The target is a putative modified peptide from an unclassified Duganella.

Target sequence: MNLPSHSSDAVNVLLDKLANDDDFRAKLLAQPAETLAGIGINAGAGDIPDLRTLPSKEVVQANRVAMQEKLGSPVAMALFLLAGTV

Starting binder: MSKKEFLRELKRIAKRSVKEARRFIEENREFIGEEIGLDDELIDALIELLERDRKKFFKIVNAIEQ

Here is the predicted structure of the unmutated complex.
């Protein structure tokens, strides 16, 4: 299994969209691997569970700095994508 | 105990018992935070994965070990 590969820019884009973009949030729940690839996060379709929930926009907005720092780690990104939200 | 030795032992316990593996993780939160770099929220996510989907748990642990 390969951990997600991504840049700090990709994490920034992900969090901006989770905080603000309802269409992206819906696409991410429906087509997680494809949606992530579109913003530069390559997580392999067979290794991502169906995301069942996402943190609310308010949670992302309130915790933006901490989430940006945490999700820079490939292991943390993988756990987020496999376990849902923390 | 090294990171690799810890992860090998965790996998051995998890093959035997999810309950014992959860306890092993809980007893070693400080080691996991310091030596593996997972904070308490990520450790909670790892435990949830262990209990929900042991196959994916092993995939994550194997990836950390690499």
């Amino acid at each position: 299994m390969n951990l997600p590969s991504h840049s700090s820019d990709a994490v920034n884009v992900l969090l901006d969209k989770l905080a603000n973009d309802d269409d992206f949030r819906a696409k991410l729940l429906a087509q997680p691997a494809e949606t992530l690839a579109g913003i530069g996060i390559n997580a392999g379709a067979g290794d991502i569970p169906d995301l069942r929930t996402l943190p609310s926009k308010e949670v992302v907005q309130a915790n933006r700095v901490a989430m940006q720092e945490k999700l820079g780690s490939p292991v943390a990104m993988a756990l987020f994508l496999l376990a849902g939200t923390v | 105990m090294s990171k690799k030795e810890f992860l090998r032992e965790l996998k051995r316990i998890a093959k035997r018992s999810v309950k014992e593996a959860r306890r092993f993780i809980e007893e070693n939160r400080e080691f996991i935070g310091e030596e593996i770099g997972l904070d308490d929220e990520l450790i909670d996510a790892l435990i949830e994965l262990l209990e929900r989907d042991r196959k994916k748990f092993f995939k994550i642990v194997n990836a950390i070990e690499q």

All structures and effects on binding described here are computed estimates, and none has been tested by experiment.

## Candidate 1

One would expect the p.Leu42Glu variant to bind the target more weakly than its parent, the starting binder. Leu42, in the binder's third helix, rests against the target's Lys70, Ala76 and Leu79. With glutamate there, the complex cannot be modeled reliably. The likely cost is putting a charge on a largely nonpolar patch, even with a lysine nearby. The parent stays.

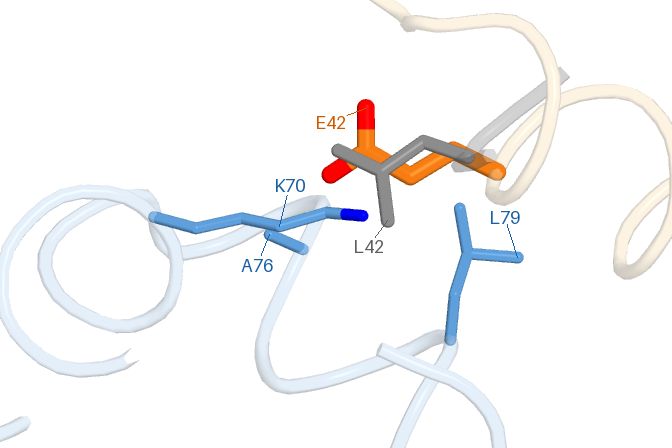
Close-up of p.Leu42Glu with target Lys70, Ala76 and Leu79, showing the old side chain in gray, the new one in orange and target residues in blue. Only one of the repeated predictions is pictured each time, with dashes for its possible hydrogen bonds; the text goes by what most predictions agree on, which may be fewer bonds.

## Candidate 2

With p.Leu49Ile + p.Ile60Leu in place, the target is predicted to be engaged far better than by the parent. In helix 3, Leu49 only grazes target Leu79 and Leu82, whereas Ile49 sits against Leu82 and Ala83. In helix 4, Leu60 keeps the contacts of Ile60 with target Met1 and Leu79 but gives up Ala78 and Leu82.

Elsewhere, binder Ala45 reaches target Leu79, binder Arg52 forms a salt bridge with target Asp50, and binder Lys56 trades contact with target Leu82 for a hydrogen bond to the Asp47 backbone. Both mutations preserve hydrophobicity and move a branch point, suggesting a better shape fit, though their effects cannot be separated. This becomes the parent.

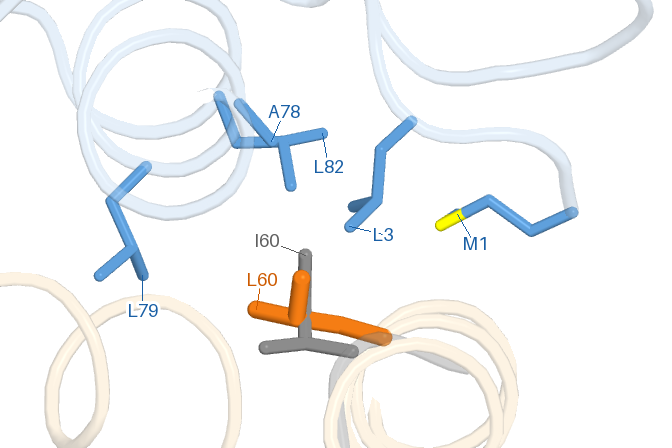
Close-up of p.Ile60Leu with target Met1, Leu3, Ala78, Leu79 and Leu82.

## Candidate 3

With p.Glu41Asp + p.Leu42Glu, binding is expected to decrease relative to the parent. Binder Glu41, in helix 3, has a salt bridge to target Lys70, while Asp41 only brushes Lys70, Thr85 and Val86. Glu42 touches Lys70 and Leu79 but lacks the leucine's contacts with Ala76 and Val86. Binder Leu38 and Leu46 also leave Leu79, and Lys56 loses its backbone hydrogen bond. The nonpolar patch appears less well covered, and neither mutation is kept.

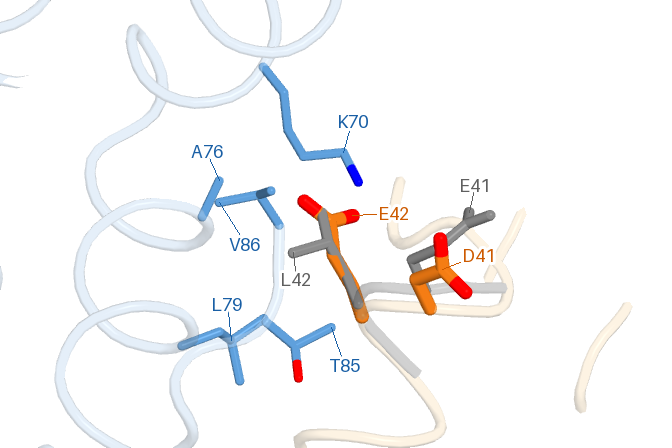
Close-up of p.Glu41Asp + p.Leu42Glu with target Lys70, Ala76, Leu79, Thr85 and Val86.

## Candidate 4

Modeling says p.Asp39Val + p.Ile49Thr + p.Ile64Val greatly weakens the interface. No dependable pose emerges, so only the parent's contacts offer clues. Valine cannot replace the salt bridge from binder loop residue Asp39 to target Lys70. Threonine brings a hydroxyl to where Ile49 meets target Leu82 and Ala83, and Val64 is shorter than the helix 4 isoleucine that meets target Val75. Any of these could contribute, and the parent is retained.

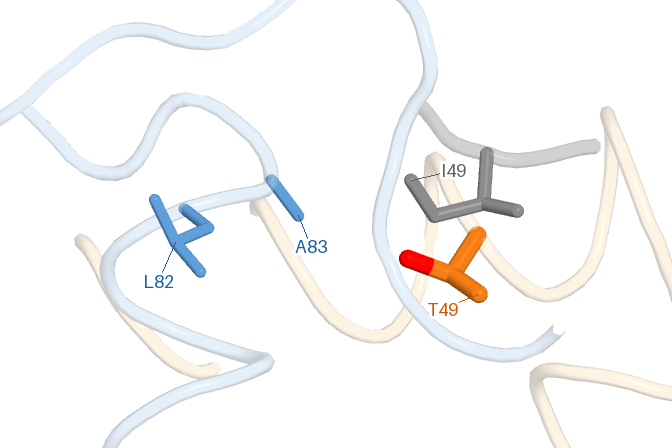
Close-up of p.Ile49Thr with target Leu82 and Ala83.

## Candidate 5

Variant p.Leu42Gln + p.Ala63Glu, modeled against the target, shows a large loss in predicted affinity. Its placement on the target is uncertain. In the parent, Leu42 covers target Ala76, Leu79 and Val86, and Ala63 in helix 4 touches target Leu3. Both mutations put polar groups against hydrocarbon, a plausible reason for the loss, though neither is isolated. Both are dropped.

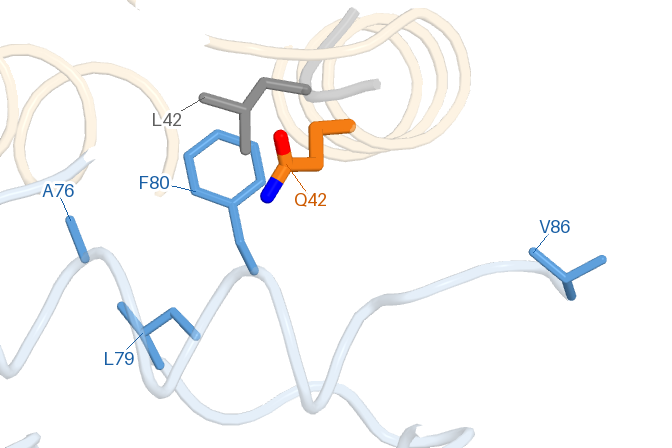
Close-up of p.Leu42Gln with target Ala76, Leu79, Phe80 and Val86.

## Candidate 6

Were the binder to take on p.Glu41Asp alone, the predicted result would be an improvement in binding. Asp41 keeps the salt bridge to target Lys70 and adds contact with Val86. The shorter acid may fit this spot more snugly while supplying the same charge. This also points to Glu42 as the liability in candidate 3. The variant becomes the parent.

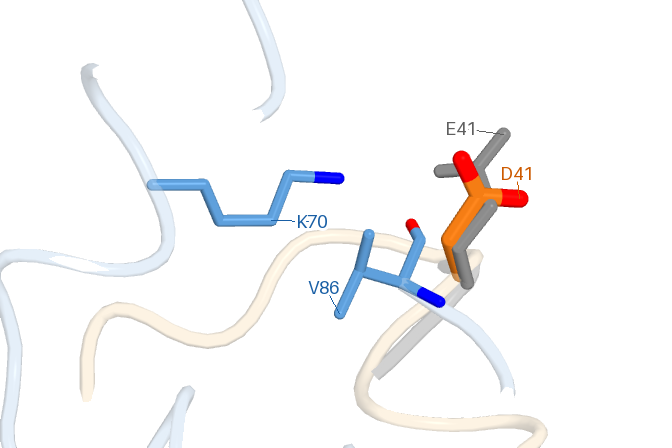
Close-up of p.Glu41Asp with target Lys70 and Val86.

## Candidate 7

One would expect p.Leu42Glu + p.Lys56Thr + p.Phe57Trp to bind more weakly than the parent. Glu42 again lacks contact with target Ala76 and Val86. In this parent, binder Lys56 lies against target Asp47 and Leu82, hydrogen-bonds to the Asp47 backbone and pairs with Asp50. The short, neutral Thr56 retains only Leu82. Neither aromatic residue at binder position 57 makes lasting contact with the target.

The salt bridges from binder Asp41 to target Lys70 and from binder Arg52 to target Asp50 also disappear. Relief of a like-charge approach between binder Asp53 and target Asp50 apparently does not compensate. The parent stands.

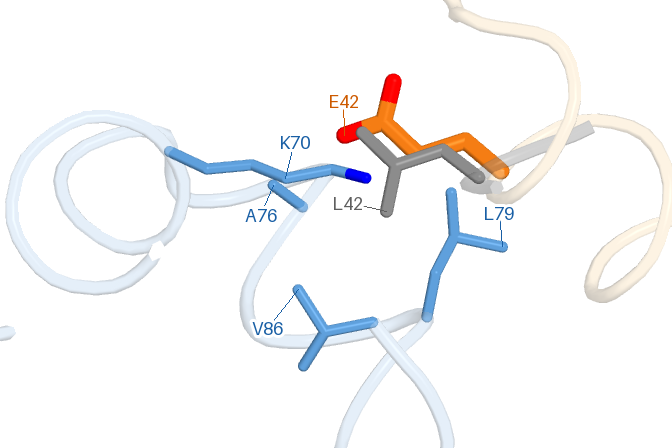
Close-up of p.Leu42Glu with target Lys70, Ala76, Leu79 and Val86.

## Candidate 8

With p.Leu42Glu + p.Leu46Phe, the target is predicted to be engaged far worse than by the parent. Phe46, in helix 3, meets target Leu79 as the leucine does, while Glu42 gives up Ala76 and Val86. Binder Asp41 also loses Val86, and Lys56 lets go of target Asp47. Given its earlier results, Glu42 is the main suspect, although the ring may contribute. The pair is discarded.

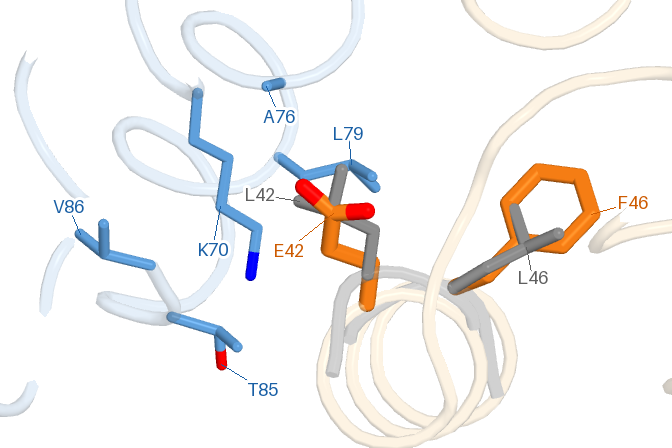
Close-up of p.Leu42Glu + p.Leu46Phe with target Lys70, Ala76, Leu79, Thr85 and Val86.

## Candidate 9

Once p.Gly33Glu + p.Glu35Leu is introduced, binding is expected to fall relative to the parent. Both positions lie in the binder's second helix, and neither has a stable target contact before or after. The only change is an added contact between binder Asp39 and target Lys70, so the contacts do not explain the result. The parent is unchanged.

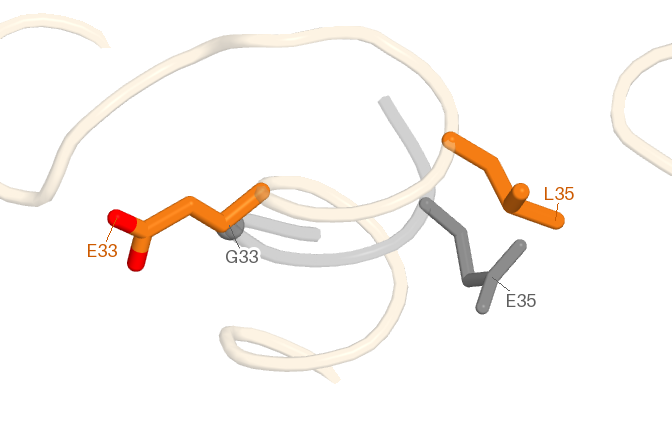
Close-up of p.Gly33Glu + p.Glu35Leu, with no target residue near enough to be drawn.

## Candidate 10

According to the model, p.Leu42Glu + p.Lys56Thr weakens the interface greatly. As in candidate 7, Glu42 loses target Ala76 and Val86, Thr56 loses Asp47 and Asp50, and the salt bridges of binder Asp41 and Arg52 break. Binder Leu46 also comes off target Leu79. Nonpolar packing and charge pairing thus seem to suffer together. Candidate 7 differs only by Trp57 and fares less badly, but that residue has no target contact to account for it. Neither mutation is carried forward.

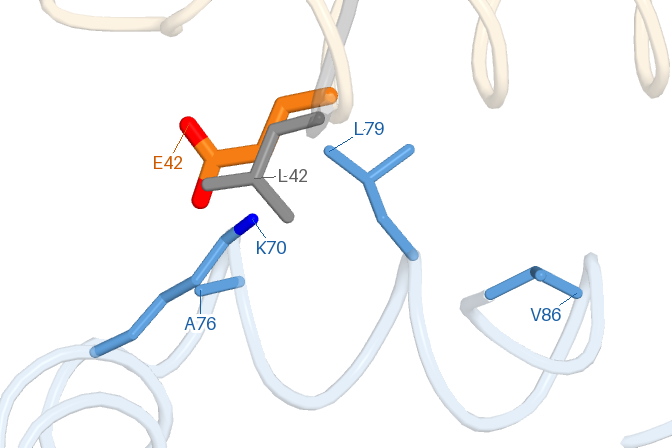
Close-up of p.Leu42Glu with target Lys70, Ala76, Leu79 and Val86.

## Candidate 11

For p.Leu46Phe + p.Glu48Lys + p.Phe58Leu, the computed outcome is a gain in affinity. Phe46 maintains contact with target Leu79. In helix 3, Glu48 merely rests against target Ala83, whereas Lys48 hydrogen-bonds to its backbone, as suits an amine near a carbonyl. Position 58, in helix 4, has no persistent target contact with either residue. Binder Ile49 picks up Leu79 as Ala45 and Leu60 release it.

The new hydrogen bond may help, but no mutation can be credited alone. Phe46 is at least tolerated alongside Leu42, which supports suspecting Glu42 in candidate 8. All three mutations enter the new parent.

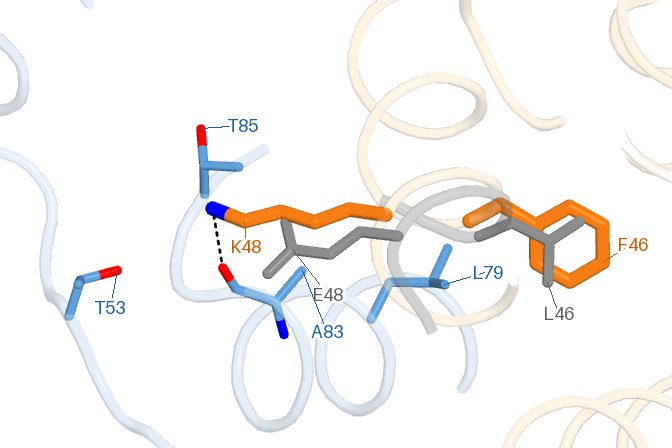
Close-up of p.Leu46Phe + p.Glu48Lys with target Thr53, Leu79, Ala83 and Thr85.

## Candidate 12

If the binder took on p.Leu38Arg + p.Lys59Tyr + p.Ile64Leu, the predicted result would be a large loss of binding. The model finds no trustworthy arrangement for the complex. Arginine puts a charge where binder loop residue Leu38 meets target Leu79. Tyrosine removes the charge with which Lys59, in helix 4, pairs with target Asp47 while lying against Met1. Leu64 reshapes the side chain facing target Val75. The first two look most disruptive chemically, but the effects are confounded. The parent remains.

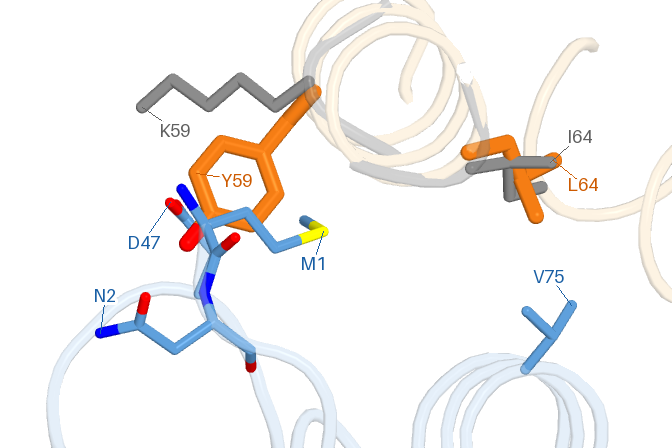
Close-up of p.Lys59Tyr + p.Ile64Leu, laid onto the parent's pose, with target Met1, Asn2, Asp47 and Val75.

## Candidate 13

One would expect p.Lys59Tyr by itself to bind much more weakly than the parent. Tyr59 still touches target Met1 and gains a hydrogen bond to the Asn2 backbone, but both packing and the salt bridge with Asp47 are gone. Binder Leu60 also loses Met1, and Asp41 loses Val86. A neutral ring appears a poor substitute for a flexible cation here, and this mutation could account for much of the loss in candidate 12. Lys59 is kept.

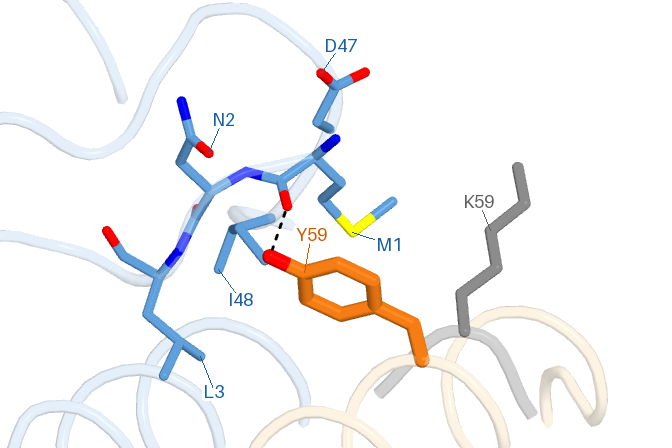
Close-up of p.Lys59Tyr with target Met1, Asn2, Leu3, Asp47 and Ile48.

## Candidate 14

With p.Asp41Glu + p.Leu42Val, the predicted engagement of the target is far worse than the parent's. The binding pose is left unresolved. Glu41 undoes the gain of candidate 6, where aspartate adds target Val86 to the Lys70 salt bridge. Valine is nonpolar but may be too short to span Lys70, Ala76, Leu79 and Val86 as Leu42 does. Since earlier parents accommodate Glu41, hydrophobicity alone is probably insufficient at position 42. Both mutations are set aside.

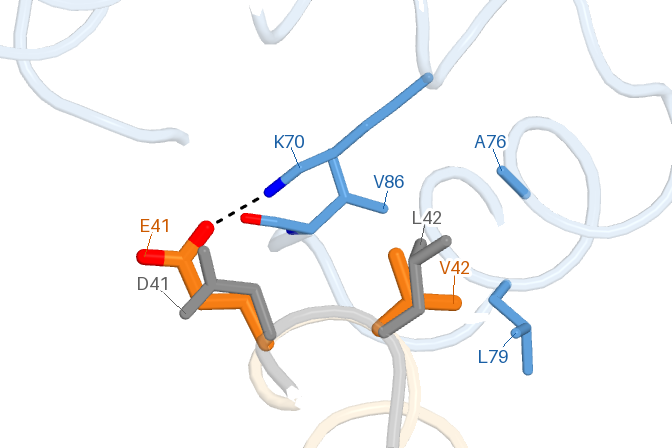
Close-up of p.Asp41Glu + p.Leu42Val with target Lys70, Ala76, Leu79 and Val86.

## Candidate 15

With p.Leu38Met + p.Ile49Val + p.Leu60Tyr, binding is expected to drop sharply relative to the parent. The modeled complex is too uncertain to read new contacts from. Met38 replaces a branched side chain against target Leu79, Val49 trims the one that covers Leu79, Leu82 and Ala83, and Tyr60 brings a bulky ring to the position facing Met1. Underfilling or crowding could each be responsible. The parent is retained.

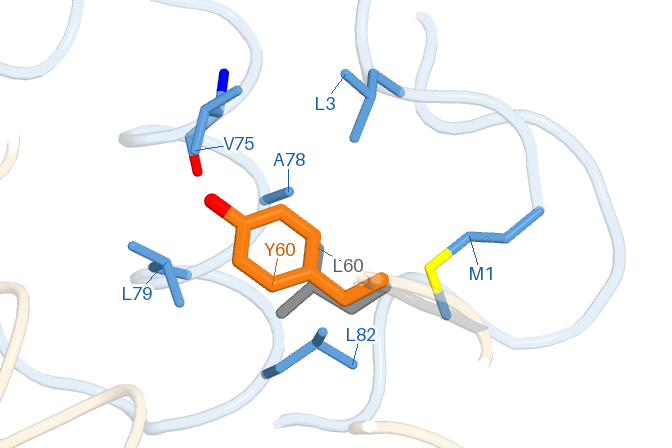
Close-up of p.Leu60Tyr, laid onto the parent's pose, with target Met1, Leu3, Val75, Ala78, Leu79 and Leu82.

## Candidate 16

The model indicates that p.Leu42Asp + p.Arg52Trp severely weakens the interface. Asp42 touches target Lys70 and Leu79 and forms a salt bridge with Lys70, but it abandons Ala76 and Val86, and binder Asp41 loses its own bridge to that lysine. The new ion pair therefore seems only to replace an existing one.

Binder Arg52, in helix 3, pairs with target Asp50 and hydrogen-bonds to the Leu82 backbone, while lying against the target's own, like-charged Arg52. Trp52 touches only Ala83. Binder Lys48 and Lys56 lose their backbone hydrogen bonds too. Either mutation could drive the loss, and neither is adopted.

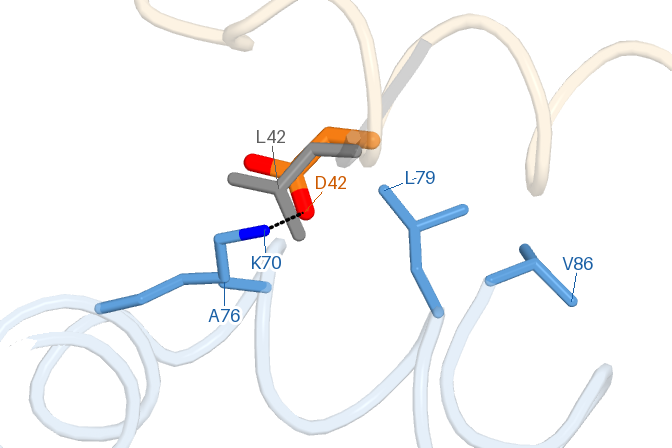
Close-up of p.Leu42Asp with target Lys70, Ala76, Leu79 and Val86.

## The resulting design

The best design is candidate 11, which carries p.Glu41Asp + p.Leu46Phe + p.Glu48Lys + p.Leu49Ile + p.Phe58Leu + p.Ile60Leu. It is predicted to bind far better than the starting binder, and its interface is modeled with confidence.

Final binder: MSKKEFLRELKRIAKRSVKEARRFIEENREFIGEEIGLDDDLIDAFIKILERDRKKFLKLVNAIEQ

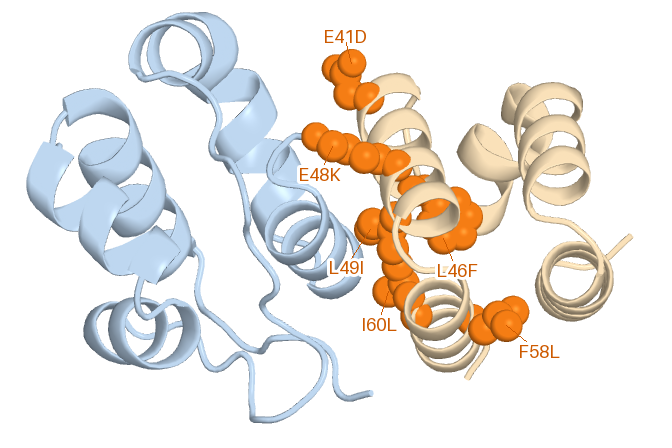
The whole final complex, with the target in pale blue, the binder in pale orange and the side chains that differ from the start as orange spheres.

## What the target wants

The predictions favor closely fitted nonpolar side chains over the target's helical surface. Binder Leu38, Leu42, Phe46 and Ile49 surround target Leu79, with Leu42 extending to Ala76 and Val86, and Ile49 to Leu82 and Ala83. Binder Leu60, Ala63 and Ile64 add nonpolar contacts with target Met1, Leu3 and Val75, respectively.

Around that core, they favor complementary charges. Binder Asp39 and Asp41 pair with target Lys70, with aspartate preferred to glutamate at 41. Binder Arg52, Lys56 and Lys59 serve target Asp47 and Asp50, while Lys48, Arg52 and Lys56 supply hydrogen bonds to the target's backbone.

The clearest things to avoid, in these models, are glutamate at binder position 42 and tyrosine at 59. Every candidate that replaces Leu42 fares worse, so leucine is the safest choice there. Shrinking Ile49, removing the positive charge at 52 or 56, and putting a charge at 38 or 63 also accompany predicted losses, though only in combination with other mutations.